# Variants of a minibinder against thiamine-phosphate synthase

The target was thiamine-phosphate synthase from Pseudomonadota.

Target sequence: MMSRMIAGVYGILPANLDENVLLSKAEDALKGGLKILQFRDKKSGYKRALKRALVLRELTQRYDATFIINDSVQLAQASDADGVHLGRDDVADLSNIRSEIGEEMLIGITCRADAVFAKLALQSGADYVSFGAVFGSRTKPEVPVLGLPRLNKARQMFPDANICAIGGITIDNIAAVKHAGATSAAVIGGLFEAEDIEHRTVELIERWNKA

Starting minibinder: RKKTEEEKREDMEMFERMIESAREEFEEQLRNTLKAAKKGFSPKQVEELLNIMREWHNHDLSVALSYYKEITQ

Computed backbone of the complex, before any changes:
């Protein structure tokens, strides 16, 4: 059964923002109806990252949005996040990940273009897996990334999985991502670099829902 | 119309990137499958991983072949 908490537009905050900018961007997206927000902090010390995570947790609760922490199980647990998103380097052993994190926390795993790893992650208790970059820098700018066909293949191979698509997703292509079979579409710059983040969030959600 | 020599070169460079990407992805999936086997996955579980890898790689090759036909025809 697919998780209803990881569906639709999935906002990922840019890393390394000043605190005021971070909170302003997060709240603007939440005002626009964003229901899934991920926090990444690559340079702060743990205590500073925790302080920010706690504020974002309170903010996402106010808007009834799902709050995901990137990379750090410890930070996710300490901030009472709804879930954690892990890459390969964050998981020493997939077989233990659910028992170490617990049954209630959502677990997302970065799989890029590795369907075998996606299968292993799902078997180990991941609630969703991400495939990407759907539209990214892996190919020349003038040739479309072969992400949509492989995204659709991933849906075919994992018909019951929550599949999060990531990489180069914008208001112009998010409908195609849903049509290819993604359960959710992760956006970073295509949302948080917009001049009007609240309005951009509305636009992304409308494009996703109409698809 | 007839492609320029520059366009032909760019098309071939893109095909080369597609092939290299497919190779890299296949090698990574082989490593993950072997790791699972060494951890004692059952024969049925390893077969499932090999089937996943085969289907994924076959799709990559089909896309690459279609592109090659387009740029050479």
């Amino acid at each position: 059964m697919m998780s209803r908490m990881i569906a639709g537009v999935y906002g990922i905050l840019p890393a390394n923002l000043d605190e005021n900018v971070l909170l302003s961007k997060a709240e603007d997206a939440l005002k626009g109806g964003l229901k899934i927000l991920q926090f990444r902090d690559k340079k702060s010390g743990y205590k500073r990252a925790l302080k920010r995570a706690l504020v974002l947790r309170e903010l996402t609760q106010r808007y009834d949005a799902t709050f995901i922490i990137n990379d750090s199980v410890q930070l996710a647990q300490a901030s009472d996040a709804d879930g954690v998103h892990l890459g390969r380097d964050d998981v020493a052993d997939l077989s233990n990940i659910r028992s170490e994190i617990g049954e209630e926390m959502l677990i997302g795993i970065t799989c890029r273009a590795d369907a075998v790893f996606a299968k292993l992650a799902l078997q180990s208790g991941a609630d969703y897996v991400s495939f990407g970059a759907v539209f990214g820098s892996r190919t020349k700018p003038e040739v479309p990334v072969l992400g949509l066909p492989r995204l659709n293949k991933a849906r075919q191979m994992f018909p019951d999985a929550n599949i999060c698509a990531i990489g180069g997703i914008t208001i112009d292509n998010i409908a195609a991502v849903k049509h290819a079979g993604a359960t959710s579409a992760a956006v970073i710059g295509g949302l948080f670099e917009a001049e009007d983040i609240e309005h951009r969030t509305v636009e992304l959600i409308e494009r996703w829902n109409k698809a | 119309r007839k492609k320029t020599e520059e366009e032909k070169r760019e098309d071939m460079e893109m095909f080369e990137r597609m092939i290299e990407s497919a190779r890299e992805e296949f090698e990574e999936q082989l490593r993950n499958t072997l790791k699972a086997a060494k951890k004692g996955f059952s024969p049925k579980q390893v077969e499932e991983l090999l089937n996943i890898m085969r289907e994924w790689h076959n799709h990559d090759l089909s896309v690459a072949l279609s592109y090659y036909k387009e740029i050479t025809q």

Every structure and change in binding described here was computed, and none was measured.

## Gln29→Arg

The first variant, Gln29→Arg, was a far poorer predicted binder than the starting design, our initial reference. From the binder's first helix, the glutamine had rested against target Asp114 and Val116 and hydrogen-bonded to the backbone of Ala115 and Val116. With arginine, the binder could not be placed reliably. The longer, charged side chain probably did not fit so close to the target's backbone.

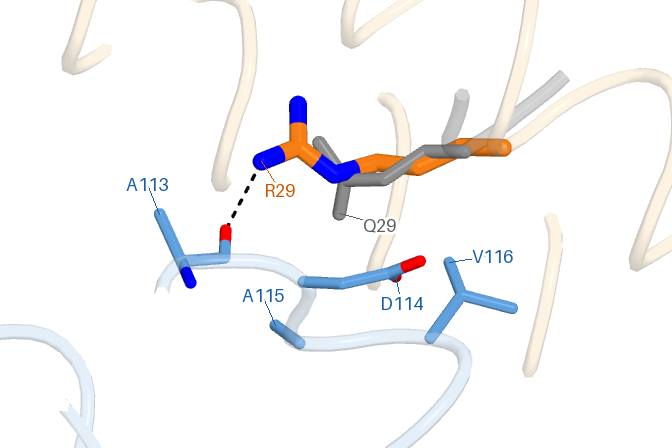
Gln29→Arg beside target Ala113 through Val116, with the old side chain in gray, the new one in orange and target residues in blue. In every panel, a dashed line is a polar contact in that particular model; the text counts only contacts that most of the models share.

## Gln29→Tyr

At the same position, Gln29→Tyr underperformed badly in silico. Again no dependable binding arrangement emerged. A rigid aromatic ring presumably could not reproduce the backbone hydrogen bonds of glutamine's slender amide.

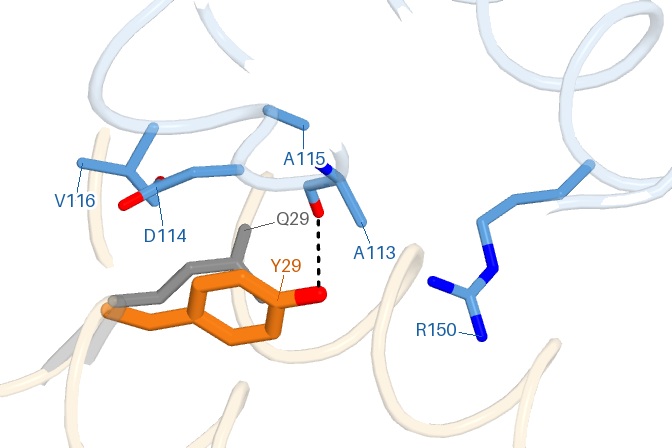
Gln29→Tyr with target Ala113 through Val116 and Arg150.

## Glu10→His

Glu10→His left predicted binding about the same. Neither side chain, early in the first helix, made lasting contact with the target, so there was apparently little to gain or lose. The starting design remained the reference.

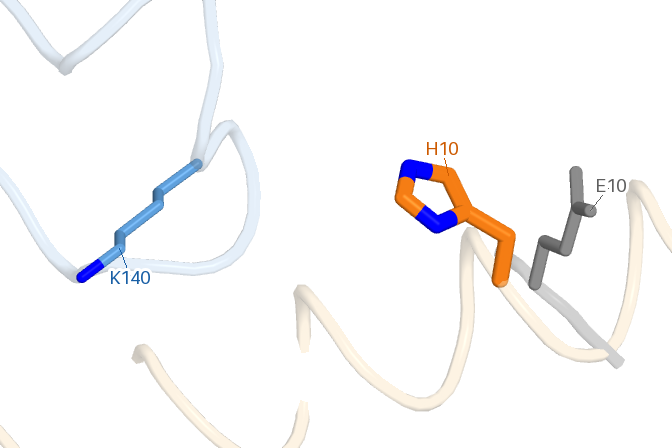
Glu10→His, shown with target Lys140.

## Phe41→Lys

In the loop between the helices, Phe41→Lys gave a better predicted binder and became the reference. Phenylalanine had leaned on target Leu120, whereas lysine only brushed Leu120 and Gln123. Meanwhile, binder Ala36 gained contact with that leucine. Removing the ring may have let the first helix settle against the target, with lysine well suited to a largely exposed position.

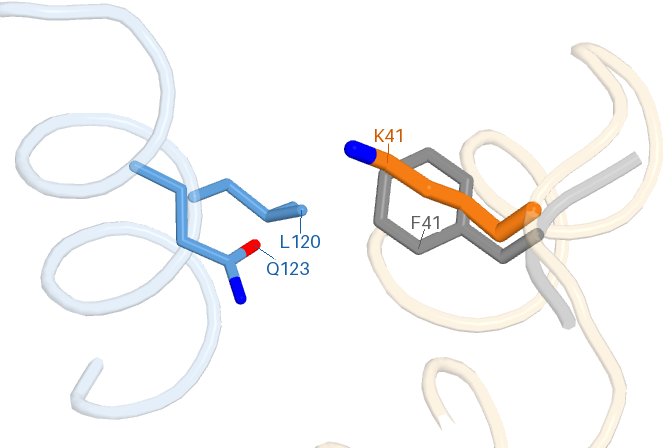
Phe41→Lys near target Leu120 and Gln123.

## Lys39→His

Made on that new reference, Lys39→His performed about equally in silico and was not kept. Lysine had formed a salt bridge from the first helix to target Asp93, and histidine found no steady partner. That bridge seemed dispensable, as solvent-exposed charge pairs often are.

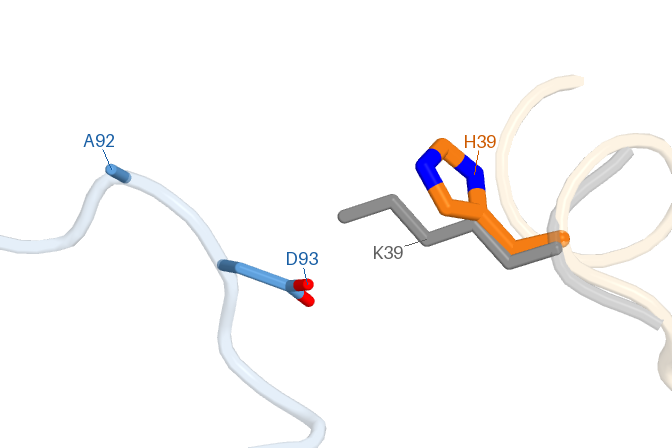
Lys39→His alongside target Ala92 and Asp93.

## Ala36→Gly

Ala36→Gly made a poorer predicted binder. Deleting the methyl group removed the contact with target Leu120, and a new hydrogen bond from binder Lys41 to target Gln123 did not make up the difference. Both the lost nonpolar contact and glycine's tendency to loosen helices could have contributed.

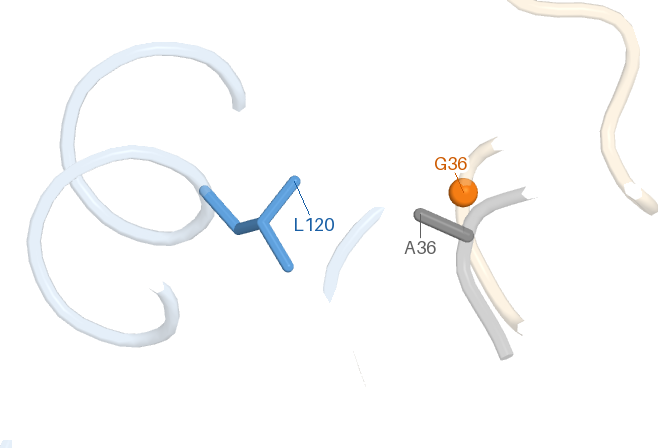
Ala36→Gly next to target Leu120.

## Glu48→Trp

On the second helix, Glu48→Trp underperformed the reference by a wide margin in silico. Glutamate had lain along target Lys119 and formed a salt bridge with it. The tryptophan variant yielded no trustworthy complex, leaving lost charge pairing and added bulk as plausible causes.

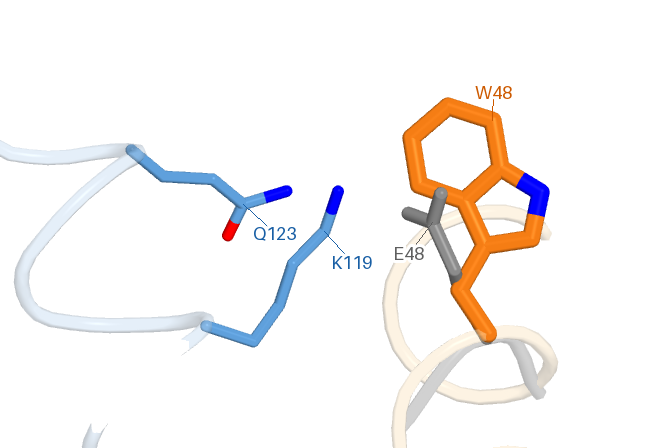
Glu48→Trp with target Lys119 and Gln123.

## Arg17→Ile/Ser21→Leu

The double mutation Arg17→Ile/Ser21→Leu, on the first helix, produced a much poorer predicted binder. Arginine had touched target Glu142 and hydrogen-bonded to its backbone, while isoleucine merely grazed Pro141. Serine had lightly contacted target Pro144 and Arg150, and leucine kept only the latter contact. Two hydrophobic side chains thus found little to bury themselves against, although their separate effects could not be told apart.

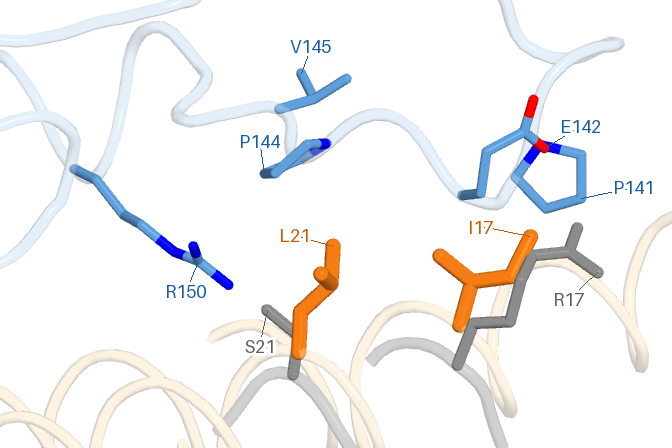
Arg17→Ile/Ser21→Leu with target Pro141, Glu142, Pro144, Val145 and Arg150.

## Glu55→Lys

Reversing a charge on the second helix, Glu55→Lys underperformed in silico. Glutamate had sat against target Lys153 and Met157, forming a salt bridge with the former. The new lysine retained only Met157, plausibly because like charges repelled. Across on the first helix, binder Gln29 also lost its hydrogen bonds to the target backbone.

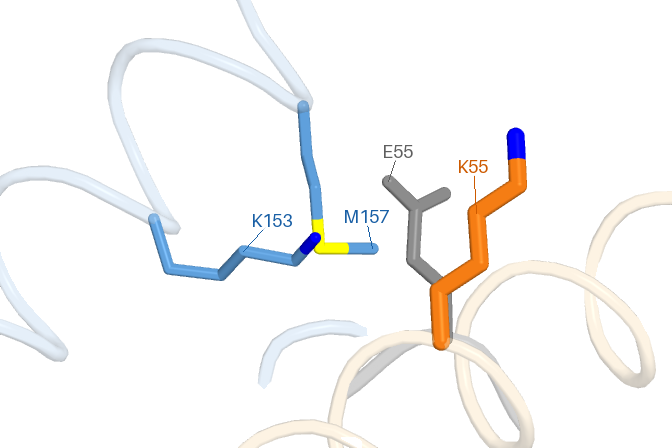
Glu55→Lys beside target Lys153 and Met157.

## Gln29→Ser

With Gln29→Ser, the design was a poorer predicted binder. Serine hydrogen-bonded to target Asp114 and still touched Val116, but seemed too short to make glutamine's backbone bonds. Binder Ala36 also lost target Leu120, and binder Lys39 its bridge to target Asp93. A small polar residue cost less than arginine or tyrosine had, yet glutamine's reach appeared to suit this site best.

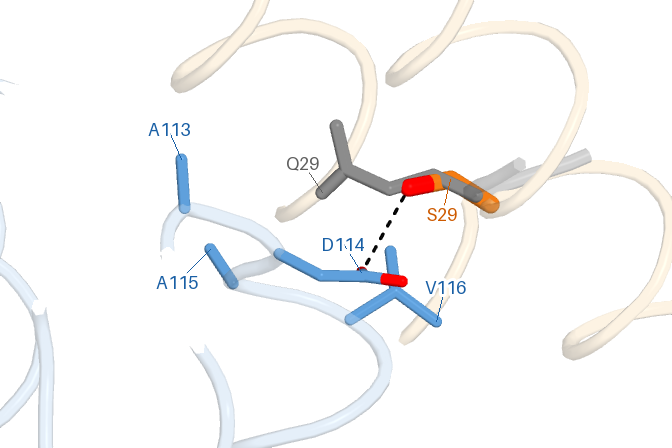
Gln29→Ser with target Ala113, Asp114, Ala115 and Val116.

## Glu55→His

Glu55→His underperformed the reference in silico. Histidine only skimmed target Lys153 and Met157, without the salt bridge, and binder Gln29 lost its bond to the backbone of target Ala115. Together with the lysine variant, this suggested that avoiding repulsion was not enough and that the negative charge itself was useful.

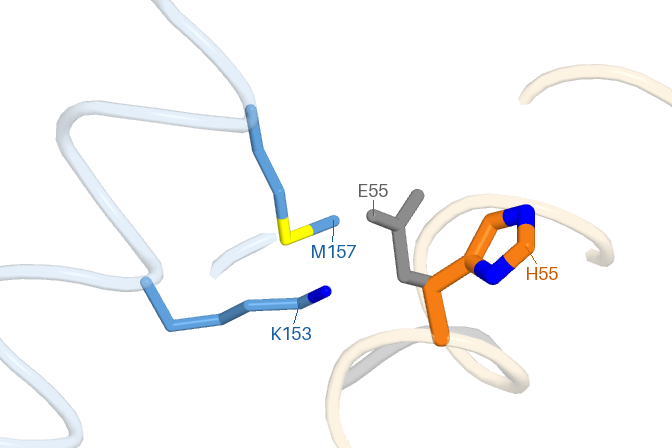
Glu55→His near target Lys153 and Met157.

## Arg17→Phe

A poorer predicted binder came from Arg17→Phe. The ring settled against target Pro141, but arginine's contact and backbone hydrogen bond with Glu142 disappeared. This target loop seemed to prefer a hydrogen-bond donor to a hydrophobic partner, a reading that also fitted the earlier variant containing isoleucine.

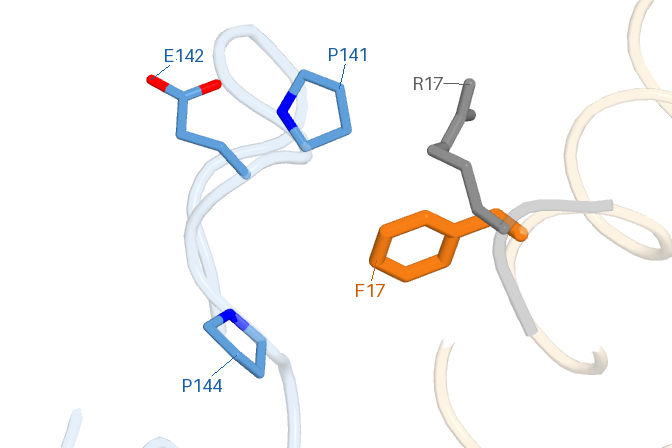
Arg17→Phe alongside target Pro141, Glu142 and Pro144.

## Glu48→Tyr

In silico, Glu48→Tyr underperformed. Tyrosine still lay against target Lys119 but could not form the salt bridge. Binder Glu55 also lost its bridge to target Lys153, although binder Asp60 gained packing against target Arg150. Both aromatic replacements therefore pointed to a preference for an acid opposite target Lys119.

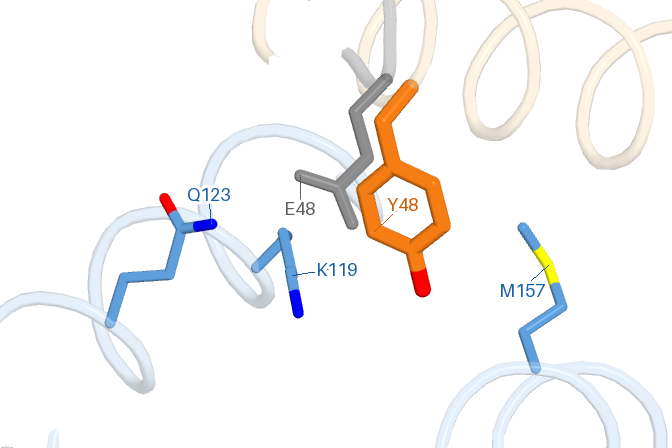
Glu48→Tyr with target Lys119, Gln123 and Met157.

## Asn32→Lys/Glu55→Gln

Asn32→Lys/Glu55→Gln, with one mutation on each helix, was a far poorer predicted binder. In the reference, asparagine had hydrogen-bonded to target Asp114 and glutamate had paired with target Lys153. Both interactions may have suffered, but the modelled complex was too uncertain to show this, and neither mutation was tested alone.

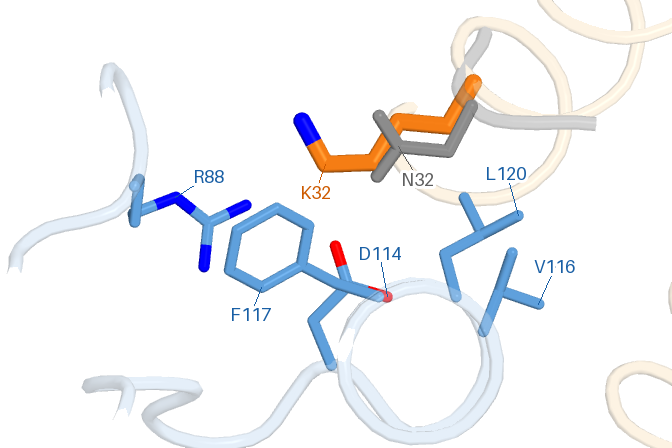
Asn32→Lys among target Arg88, Asp114, Val116, Phe117 and Leu120.

## Met53→Ala

Met53→Ala, on the second helix, outperformed the reference in silico. Methionine and alanine each made only glancing contact with target Val116, so the contacts did not explain the gain. The mutation joined Phe41→Lys in the new reference.

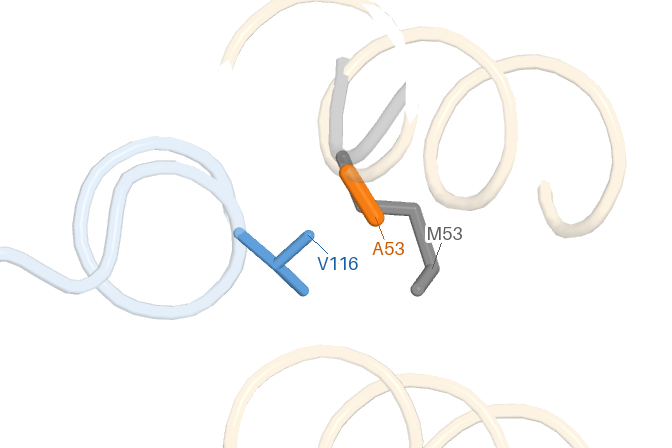
Met53→Ala next to target Val116.

## Glu25→Thr/Glu28→Ser

Replacing two acids on the first helix, Glu25→Thr/Glu28→Ser gave a far better predicted binder, and both mutations were carried forward. Threonine kept glutamate's contact with target Ala113 and exchanged a salt bridge to Arg150 for a hydrogen bond. Binder Glu28 had paired with target Arg88 but also sat near the like-charged Asp114, and serine hydrogen-bonded to that aspartate instead.

Elsewhere, binder Met18 gained contact with target Val145 and Leu146, and binder Ser21 bonded to target Arg150. In exchange, binder Gln29 and His59 lost backbone bonds to target Val116 and Pro149, respectively, and binder Trp56 lost contact with target Leu146. Relieved repulsion and shorter side chains may have let the helix sit more favorably, but the credit belonged to the pair.

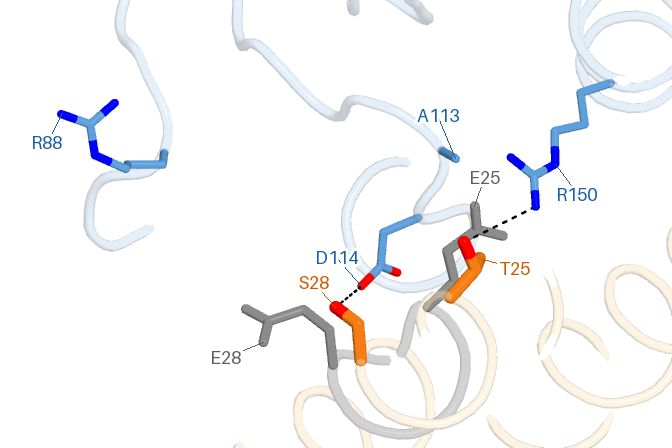
Glu25→Thr/Glu28→Ser with target Arg88, Ala113, Asp114 and Arg150.

## Trp56→Leu

Against this reference, Trp56→Leu underperformed in silico. From the second helix, tryptophan had filled a pocket lined by target Ala113, Ala115, Phe131, Arg150, Lys153, Ala154 and Met157, and hydrogen-bonded to the Ala113 backbone. Leucine reached only Arg150 and Met157. The recently gained contacts of binder Met18 and Ser21 vanished too, although binder Gln29 recovered its bond to target Val116. The pocket apparently needed the indole's size, its hydrogen-bond donor, or both.

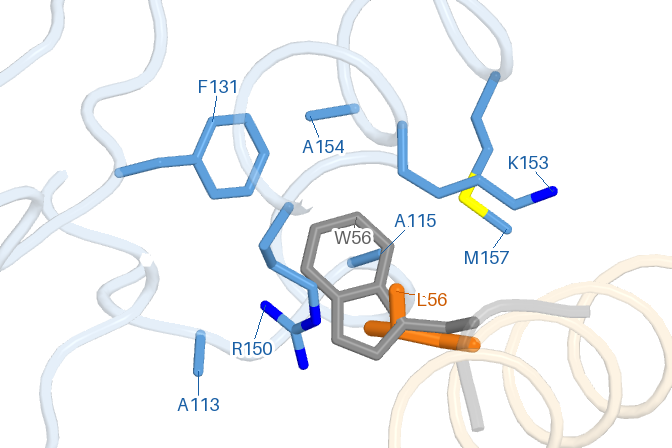
Trp56→Leu among target Ala113, Ala115, Phe131, Arg150, Lys153, Ala154 and Met157.

## Gln29→Arg

Repeated on the current reference, Gln29→Arg was a far poorer predicted binder. Glutamine had still touched target Asp114 and Val116 and bonded to the Ala115 backbone, while arginine again left the binder's placement uncertain. The nearby mutations had seemingly made no room for it.

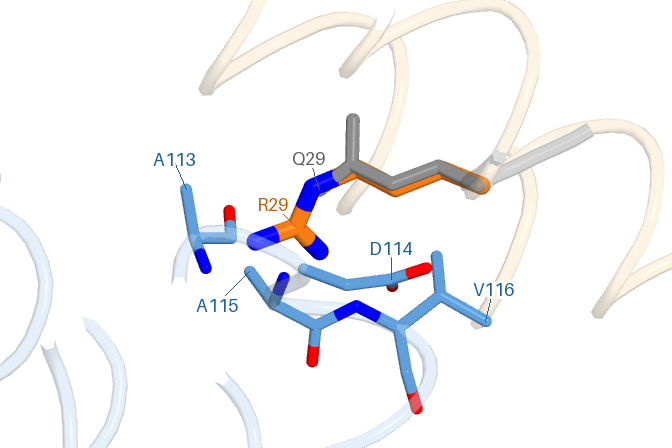
Gln29→Arg, laid onto the earlier design's pose, with target Ala113 through Val116.

## Glu25→Thr/Glu28→Ser/Phe41→Lys/Met53→Ala

The best design overall carried these four mutations. It was a far better predicted binder than the start, and its interface was modelled with confidence.

Final sequence: RKKTEEEKREDMEMFERMIESARETFESQLRNTLKAAKKGKSPKQVEELLNIAREWHNHDLSVALSYYKEITQ

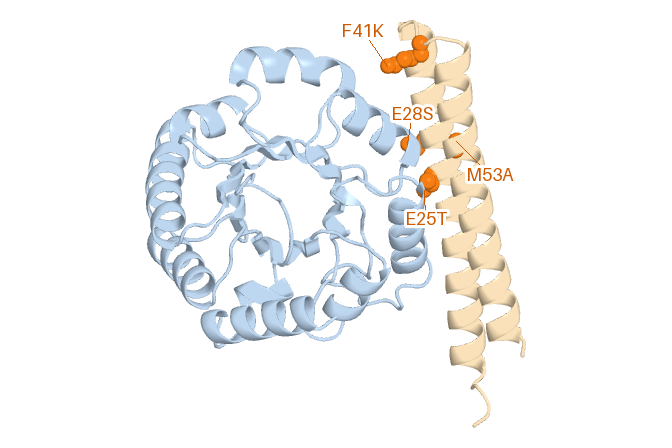
The whole final complex, with the target in pale blue, the binder in pale orange and side chains that differ from the start as orange spheres.

What, then, did this target want? The predictions favored two binder anchors that bonded to its backbone: Gln29 at target Ala115, and Trp56 in the pocket beside target Ala113. They favored neutral polar side chains around target Ala113 and Asp114, supplied by binder Thr25, Ser28 and Asn32. Acids fitted on the second helix, where Glu48, Glu55 and the untested Asp60 met target Lys119, Lys153 and Arg150, respectively.

Nonpolar contacts completed the modelled interface. Binder Ala36, Leu49 and Ile52 covered the target helix bearing Val116 and Leu120, while binder Met14, Met18, Val63 and Tyr67 gathered around target Val145 and Leu146. Of these, only Ala36 was varied. At the binder's margins, the predictions preferred arginine at 17, lysine at 41 and alanine at 53.

The changes to avoid in the binder, by the same predictions, were replacing Gln29, shrinking Trp56 or Ala36, removing the acids at 48 and 55, and restoring the pair of glutamates at 25 and 28.